Client: The target is ferrous iron transport protein A from Clostridia: MTDTILPLSQLPNGAAGTIKYLTAQGQVRRHLLDLGLVAGSRIESIRRSPAGDPTAFNIRGAIIALRNEDADQIFITIDKTMEGKNECHR

My starting antibody Fv, numbered sequentially along each chain, is: VH: EVQLVESGGSVVQPGRALRLSCAASGITGRELYTYWVRQAPGKGLEWLGYIRAASGSTYYADSVKGRFTISRDNSKNTLYLQMNSLRIEDTAVYYCAKFLLKSTGTYTRKVVWGQGTTVTVSS VL: QSVLTQPRSVSGSPGQSVTISCTGTSSDVVGLDLVSWYQQHPGKAPKFMIYDVSNRASGVPDRFSGSKSGNTASLIISGLQAEDEADYYCSSLGSSNRWVFGGGTQLTVL

Computed backbone of the complex, before any changes:
């Protein structure tokens, strides 16, 4: 069983995952990396704004907001222990 | 059941335009992205571009950038491919493919393909 | 342009195992963790088989498996059956937010 990979923008509220890959380029990439969005970093989706954009994320204890445009450029493995924890564990 | 139906394929002359549609029904789960892919007769699959579900951002293969445009109408669950300045080498079967995140028990990915619509560019 | 290289053809007898490789270049290693495999029979749309290296899509028999090592992803088909005769494509995320397909591999079941 391997982890499912999806864009960060589609991480369900309250779910967590691990950064695998950034598709962002140039200054956007540098900015996202400076926020700690590097491969191996753990991230949790806290809450999407009522308008549907941006979403608040917890990255290593810091709360950041990302618009869908930026979050689309980050790929994560979704934490199976968070989603379906009691059903899909092992 | 998620189903995709492409339409709009026809025989056209070089230099003309054509719009393809990809109508989706029965969508369940979270949409990730939708591709346009083509396959020329006797050839492999060629990715043309996609649209990201969350942001609506579009990306294109170099072979079609500037000539093809992807758009969507979320009220009709329909994706469009506007093809301008068609060339003989654009002759192919055109498919759409939709990528979904399913969350029944575990997080899994599902990809649904349409049956394809044929575009023939000939003089 | 990112390139995924597959062998042009492979063959095997019923009951045997075959492996289809999909190799990216170092400049194009931008998501082999995102590699997917598709099966296509003549005249039909592609069928989603494997995603994110080794996850089987719903309804895919467990005789289909995937792996990767370095810049090469592999589709392994064990217990080969006649209906496995098809074209197989790998796909992954290339540079600049663009997806790419490998050139395809024709599997012949002898």
């Amino acid at each position: 069983m391997t982890d499912t990979i999806l864009p960060l923008s589609q991480l369900p509220n309250g779910a967590a995952g691990t950064i695998k890959y950034l598709t962002a380029q140039g200054q956007v990439r540098r900015h996202l990396l400076d926020l700690g969005l590097v491969a191996g970093s753990r991230i949790e989706s806290i809450r999407r704004s009522p308008a549907g954009d941006p979403t608040a994320f917890n990255i290593r204890g810091a709360i950041i907001a990302l618009r869908n445009e930026d979050a689309d450029q980050i790929f994560i493995t979704i934490d199976k222990t968070m989603e379906g924890k009691n059903e899909c564990h092992r | 059941e998620v189903q995709l139906v492409e339409s709009g394929g026809s025989v056209v002359q070089p230099g003309r335009a054509l719009r393809l549609s990809c109508a989706a029904s029965g969508i369940t789960g979270r949409e990730l992205y939708t591709y346009w892919v083509r396959q020329a007769p006797g050839k492999g699959l060629e990715w043309l571009g996609y649209i990201r579900a969350a942001s609506g951002s579009t990306y294109y293969a170099d072979s079609v950038k500037g000539r093809f445009t992807i758009s969507r109408d979320n009220s009709k669950n329909t994706l469009y491919l506007q093809m301008n300045s068609l060339r003989i080498e654009d002759t192919a079967v055109y498919y759409c493919a939709k990528f979904l995140l399913k969350s029944t028990g575990t997080y899994t990915r599902k990809v649904v393909w349409g049956q394809g619509t044929t575009v023939t560019v000939s003089s | 342009q990112s390139v995924l290289t597959q062998p042009r053809s492979v063959s095997g007898s019923p009951g045997q195992s075959v492996t289809i490789s999909c190799t990216g270049t170092s400049s194009d290693v931008v998501g082999l963790d995102l590699v997917s495999w598709y099966q296509q029979h003549p005249g039909k749309a592609p069928k989603f088989m494997i995603y994110d290296v080794s996850n089987r899509a719903s309804g895919v028999p467990d005789r289909f498996s995937g792996s990767k090592s370095g810049n090469t992803a592999s589709l392994i088909i064990s217990g080969l059956q006649a209906e496995d005769e098809a074209d197989y494509y790998c796909s992954s995320l290339g540079s600049s937010n663009r997806w790419v397909f490998g050139g395809g591999t024709q599997l012949t079941v002898l």

Consultant: All structures and binding changes here are computed predictions, unconfirmed by measurement.

Client: Would VH Leu32Ser + VH Ala54Thr + VL Asp33Met + VL Asn55Met be a gain or a loss?

Consultant: A large predicted loss, with no reliable pose. Methionine cannot keep VL Asp33's salt bridge to target Lys20, and polar contacts near the target's N-terminus are also at risk, but no single mutation can be blamed.

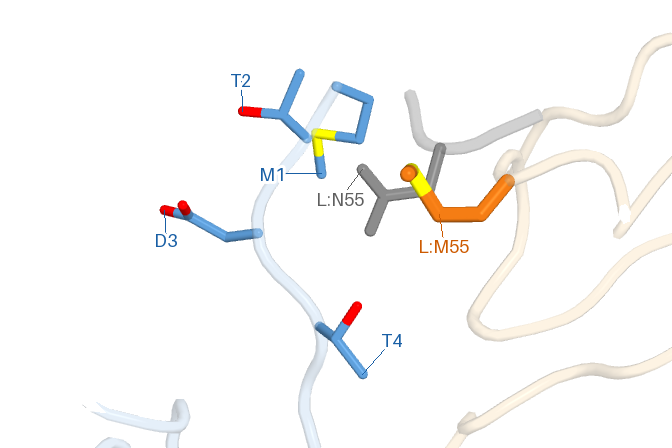
VL Asn55Met beside target Met1 to Thr4, with the old side chain gray, the new orange and the target blue. Only one of the repeated predictions is pictured each time, with dashes for its possible hydrogen bonds; some don't hold up in repeat predictions, and the text doesn't count them.

Client: What is the expected affinity change for VH Ala54Gly?

Consultant: A decrease, and the pose becomes uncertain. Ala54, in CDR-H2, packs against target Asn68 and hydrogen-bonds to it through the backbone. Losing the methyl may cost packing and loosen the loop.

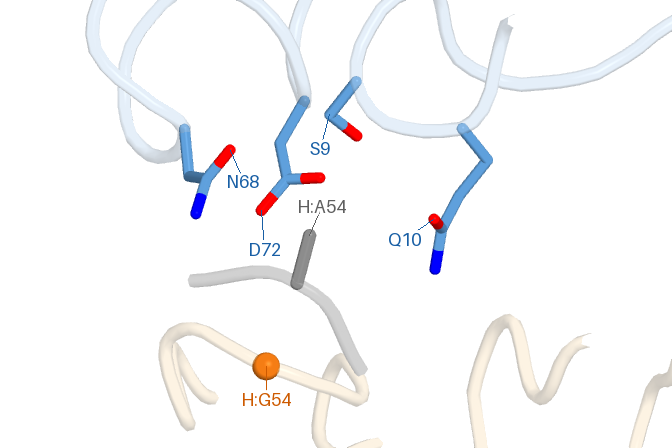
VH Ala54Gly overlaid on the earlier pose, near target Asn68.

Client: Does VH Ser55Thr + VH Gly105Val + VL Gly31Trp + VL Tyr51Gln weaken or strengthen the grip?

Consultant: It weakens the predicted grip greatly, leaving no dependable pose. Only VH Ser55 has substantial template contacts, with target helix residues Asn68, Glu69 and Asp72. Crowding there, or replacing two flexible glycines, could be responsible.

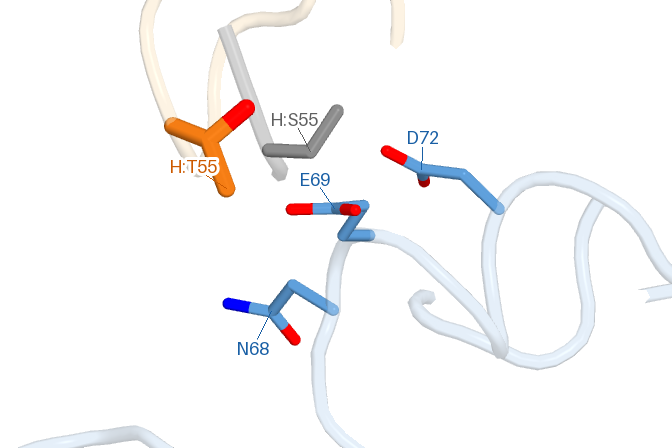
VH Ser55Thr overlaid on the earlier pose, near target Asn68, Glu69 and Asp72.

Client: Verdict on VH Arg52Ser?

Consultant: Neutral, as modelled. Arginine packs against target Asp72 and Phe75 and hydrogen-bonds to Asp72's backbone. Serine gives up the packing but still bonds to Asp72, and new CDR-L3 hydrogen bonds may compensate.

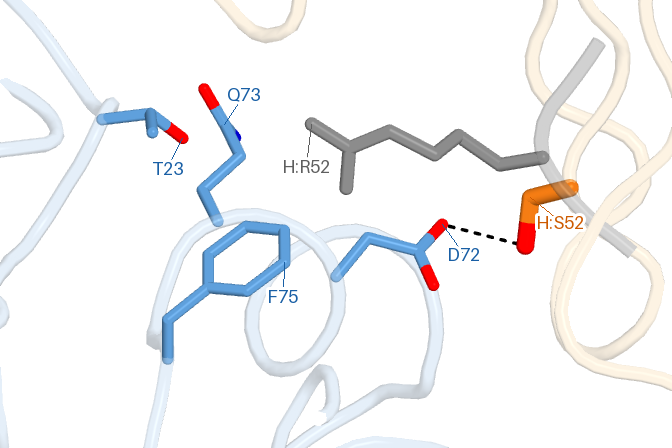
VH Arg52Ser near target Asp72 and Phe75.

Client: What consequence does VH Arg109Lys have?

Consultant: Predicted binding becomes much stronger, making this variant the template. The CDR-H3 lysine keeps arginine's hydrogen bond to the backbone of target Ile5 and adds packing against Thr4. Its slimmer tip probably fits this strand better.

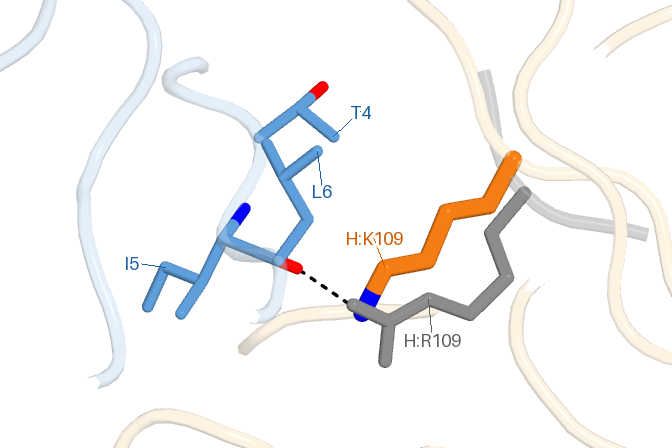
VH Arg109Lys beside target Thr4, Ile5 and Leu6.

Client: Does VH Thr108Glu + VH Lys109Arg + VL Leu34Val + VL Asn55Ser give the target a stronger partner?

Consultant: No, a far weaker one is predicted, without a trustworthy pose. Reversing the lysine gain probably contributes. The variant also shortens VL Leu34, which lies against target Ile5, Tyr21 and Phe75, and VL Asn55, which bonds to Asp3's backbone.

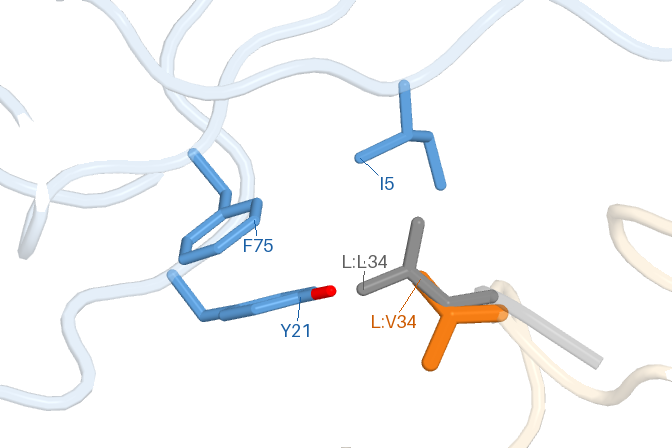
VL Leu34Val near target Ile5, Tyr21 and Phe75.

Client: Would VH Arg52Ser be a gain or a loss with VH Lys109 in place?

Consultant: Neither, by prediction. Arginine forms a salt bridge with target Asp72 in this template, yet serine's hydrogen bond, with a few new contacts elsewhere, appears sufficient. The charge seems dispensable.

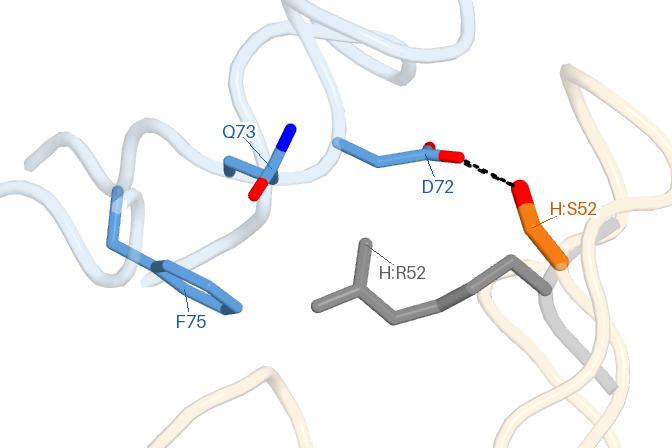
VH Arg52Ser near target Asp72, Gln73 and Phe75.

Client: What affinity change is expected for VH Arg30Lys + VH Gly105Glu + VL Leu34Phe + VL Leu93Gly?

Consultant: A large decrease, with no credible pose. Both VL leucines touch target Phe75 in the template. Enlarging one and stripping the other's side chain may spoil that hydrophobic fit, though the VH mutations could also contribute.

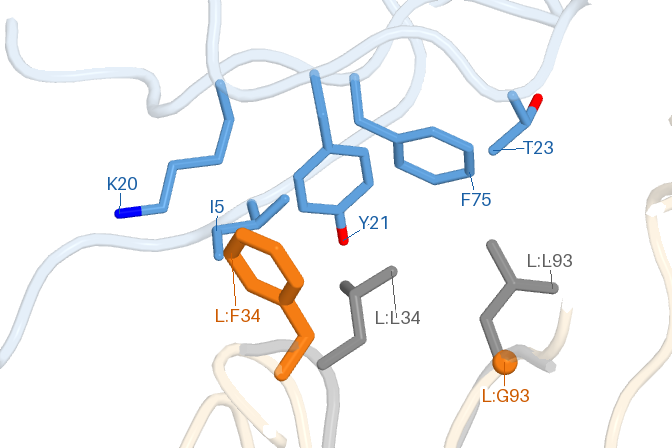
VL Leu34Phe + VL Leu93Gly overlaid on the earlier pose, near target Ile5, Tyr21 and Phe75.

Client: Does VL Leu34Ile weaken or strengthen the grip?

Consultant: Neither; the modelled grip is essentially unchanged. Isoleucine loses target Tyr21 but still covers Ile5 and Phe75, suggesting that a similarly sized aliphatic side chain suffices.

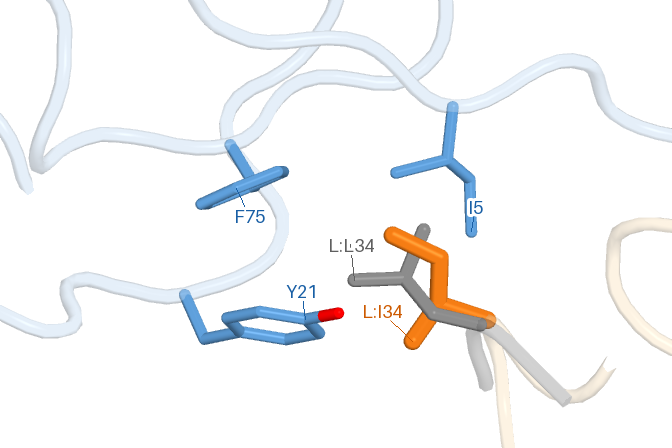
VL Leu34Ile near target Ile5, Tyr21 and Phe75.

Client: Verdict on VH Ala54Val + VH Thr104Ile + VH Thr106Ser + VL Leu93Asp?

Consultant: Detrimental, in the prediction. VH Val54 reaches target Ser9 but loses the backbone bond to Asn68, while VL Asp93 only grazes Phe75, a poor partner for a carboxylate. These losses may outweigh VH Ser106's new hydrogen bond to target Glu83.

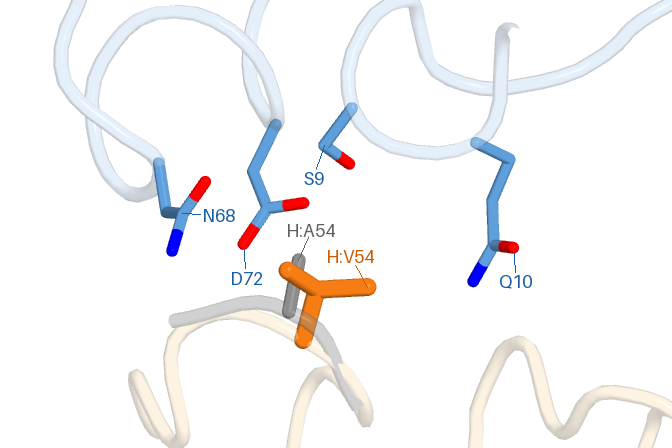
VH Ala54Val near target Ser9 and Asn68.

Client: What consequence does VH Ala53Gly + VH Ser57Thr + VL Leu32Tyr + VL Ser54Thr have?

Consultant: Computed binding becomes stronger, and this becomes the template. Where leucine has no steady contact, VL Tyr32 packs against target Tyr21 and Thr23 and makes a backbone hydrogen bond to Tyr21, although VL Val30 and Leu34 lose that residue. The other mutated residues only brush the target, so the tyrosine is a plausible but unproven cause.

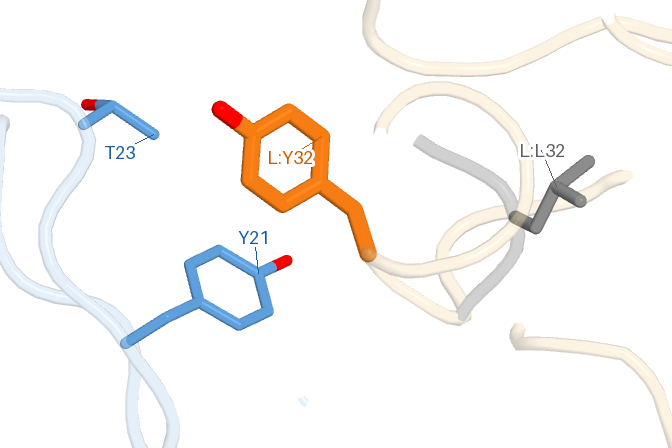
VL Leu32Tyr near target Tyr21 and Thr23, with the old binder overlaid on the new pose.

Client: Does VH Arg30Tyr + VH Arg52Leu + VH Lys109Phe + VL Ser95Asp make a stronger partner?

Consultant: No, a far weaker one is expected. VH Tyr30 gains a hydrogen bond to target Gln10, but VH Leu52 and Phe109 lose the bonds to the backbones of target Asp72 and Ile5. Neither nonpolar side chain can donate one.

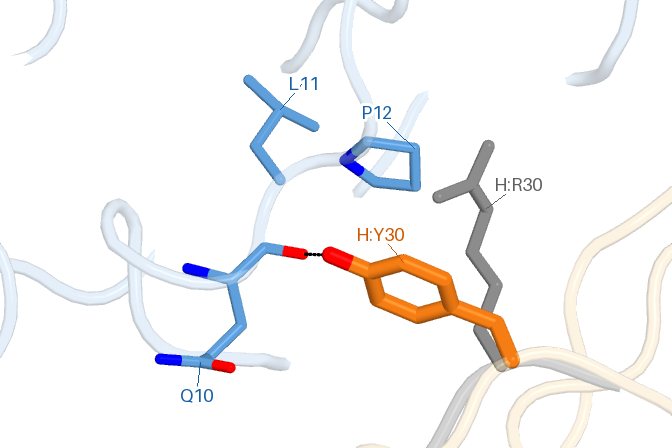
VH Arg30Tyr near target Gln10 and Pro12, with the old binder overlaid on the new pose.

Client: Would VH Arg30Tyr + VH Arg52Ser + VH Phe99Ile + VL Tyr32Gly be a gain or a loss?

Consultant: A predicted loss. VH Tyr30 keeps target Pro12 and VH Ser52 keeps Asp72, but VL Gly32 gives up tyrosine's hydrogen bond and packing around target Tyr21. That may contribute, though it is not isolated.

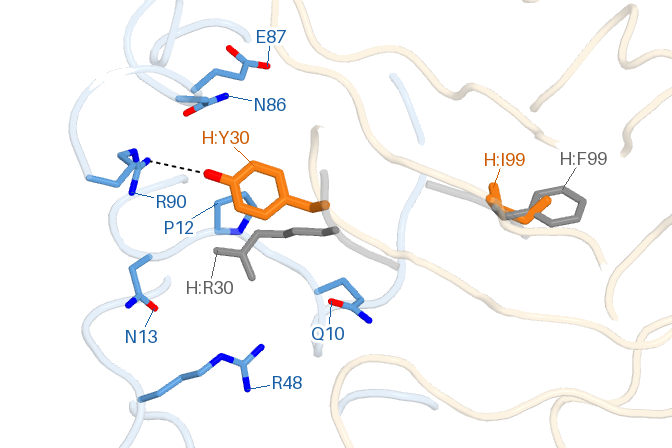
VH Arg30Tyr + VH Phe99Ile, with target Gln10, Pro12 and Arg48.

Client: What is the expected affinity change for VH Arg30Tyr alone?

Consultant: A decrease, despite removing a positive charge near target Arg48 and retaining contact with Pro12. VH Glu31 loses its backbone bond to target Gln10, and VH Tyr33 and Ala54 lose packing on Pro7 and Asn68. The ring may unsettle the CDR-H1 region.

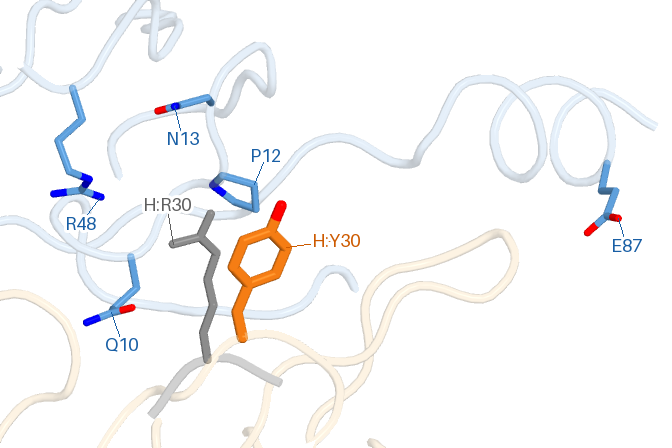
VH Arg30Tyr near target Gln10, Pro12 and Arg48.

Client: Does VH Ser55Tyr + VL Asp33Ser + VL Thr54Asp + VL Asn55Asp weaken or strengthen the grip?

Consultant: It weakens the modelled grip greatly. VH Tyr55 loses the hydrogen bond to target Asp72, VL Ser33 the salt bridge to Lys20, and VL Asp55 the bonds to Thr2 and Asp3. The new aspartates may also repel target Asp3.

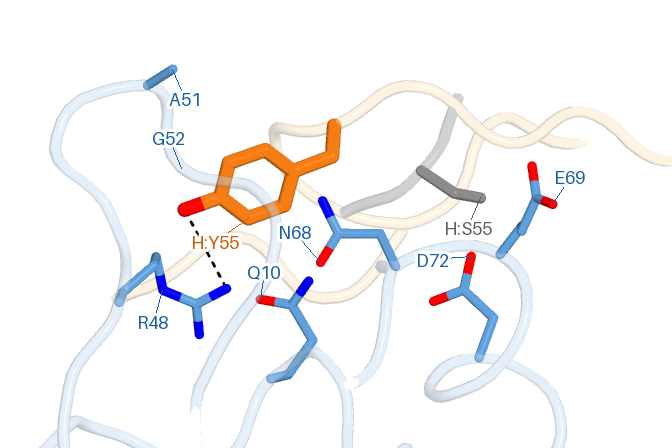
VH Ser55Tyr near target Asn68, Glu69 and Asp72.

Client: Verdict on VH Tyr107Met?

Consultant: Predicted to be neutral, so the tyrosine stays. Methionine keeps the backbone bond to target Thr4 and the packing against Pro12 and Ile78, trading contact with Glu83 for Thr4. Hydrophobic bulk seems to matter more than aromaticity.

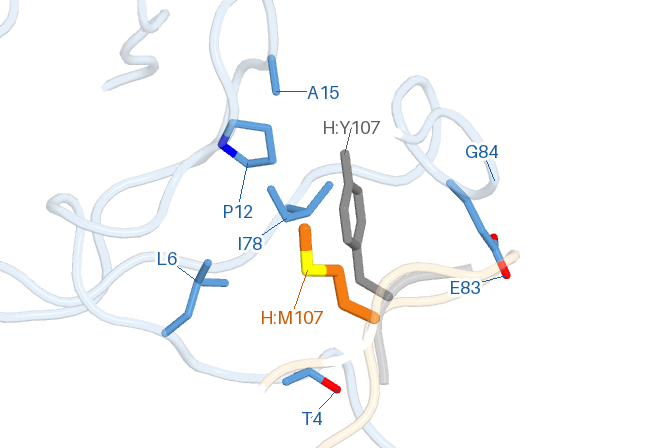
VH Tyr107Met near target Thr4, Pro12 and Ile78.

Client: Which design is best overall?

Consultant: The one carrying VH Ala53Gly + VH Ser57Thr + VH Arg109Lys + VL Leu32Tyr + VL Ser54Thr, predicted with a confident interface to bind far better than the start: VH: EVQLVESGGSVVQPGRALRLSCAASGITGRELYTYWVRQAPGKGLEWLGYIRGASGTTYYADSVKGRFTISRDNSKNTLYLQMNSLRIEDTAVYYCAKFLLKSTGTYTKKVVWGQGTTVTVSS VL: QSVLTQPRSVSGSPGQSVTISCTGTSSDVVGYDLVSWYQQHPGKAPKFMIYDVTNRASGVPDRFSGSKSGNTASLIISGLQAEDEADYYCSSLGSSNRWVFGGGTQLTVL

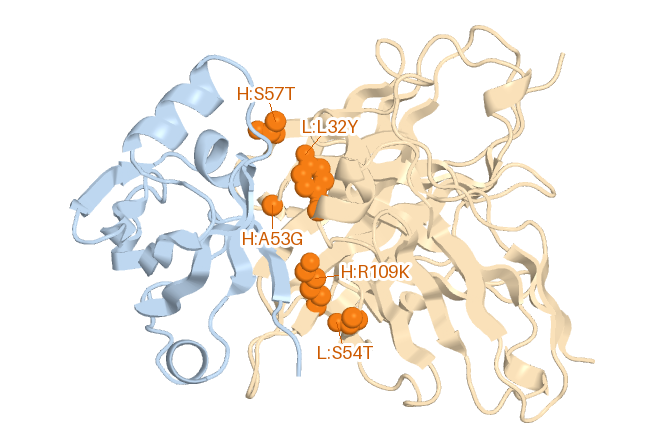
The final complex, target pale blue and binder pale orange, with changed side chains as orange spheres.

Client: What does this target want from a binder?

Consultant: The predictions most clearly favor lysine at VH 109, against target Thr4 and Ile5. They support arginine or serine at VH 52 for target Asp72, tyrosine or methionine at VH 107 for Pro12 and Ile78, and leucine or isoleucine at VL 34 for Ile5 and Phe75. Keep VH Arg30 by target Pro12 and VH Ala54 by Asn68.

Evidence from combined mutations also favors VL Tyr32 at target Tyr21, VL Asp33 at Lys20, VL Asn55 at the N-terminus, VL Leu93 at Phe75 and VH Ser55 at Asp72. Avoid tyrosine at VH 30 and glycine at VH 54, and be wary of putting charge against target Phe75 or replacing hydrogen-bonding side chains with nonpolar ones.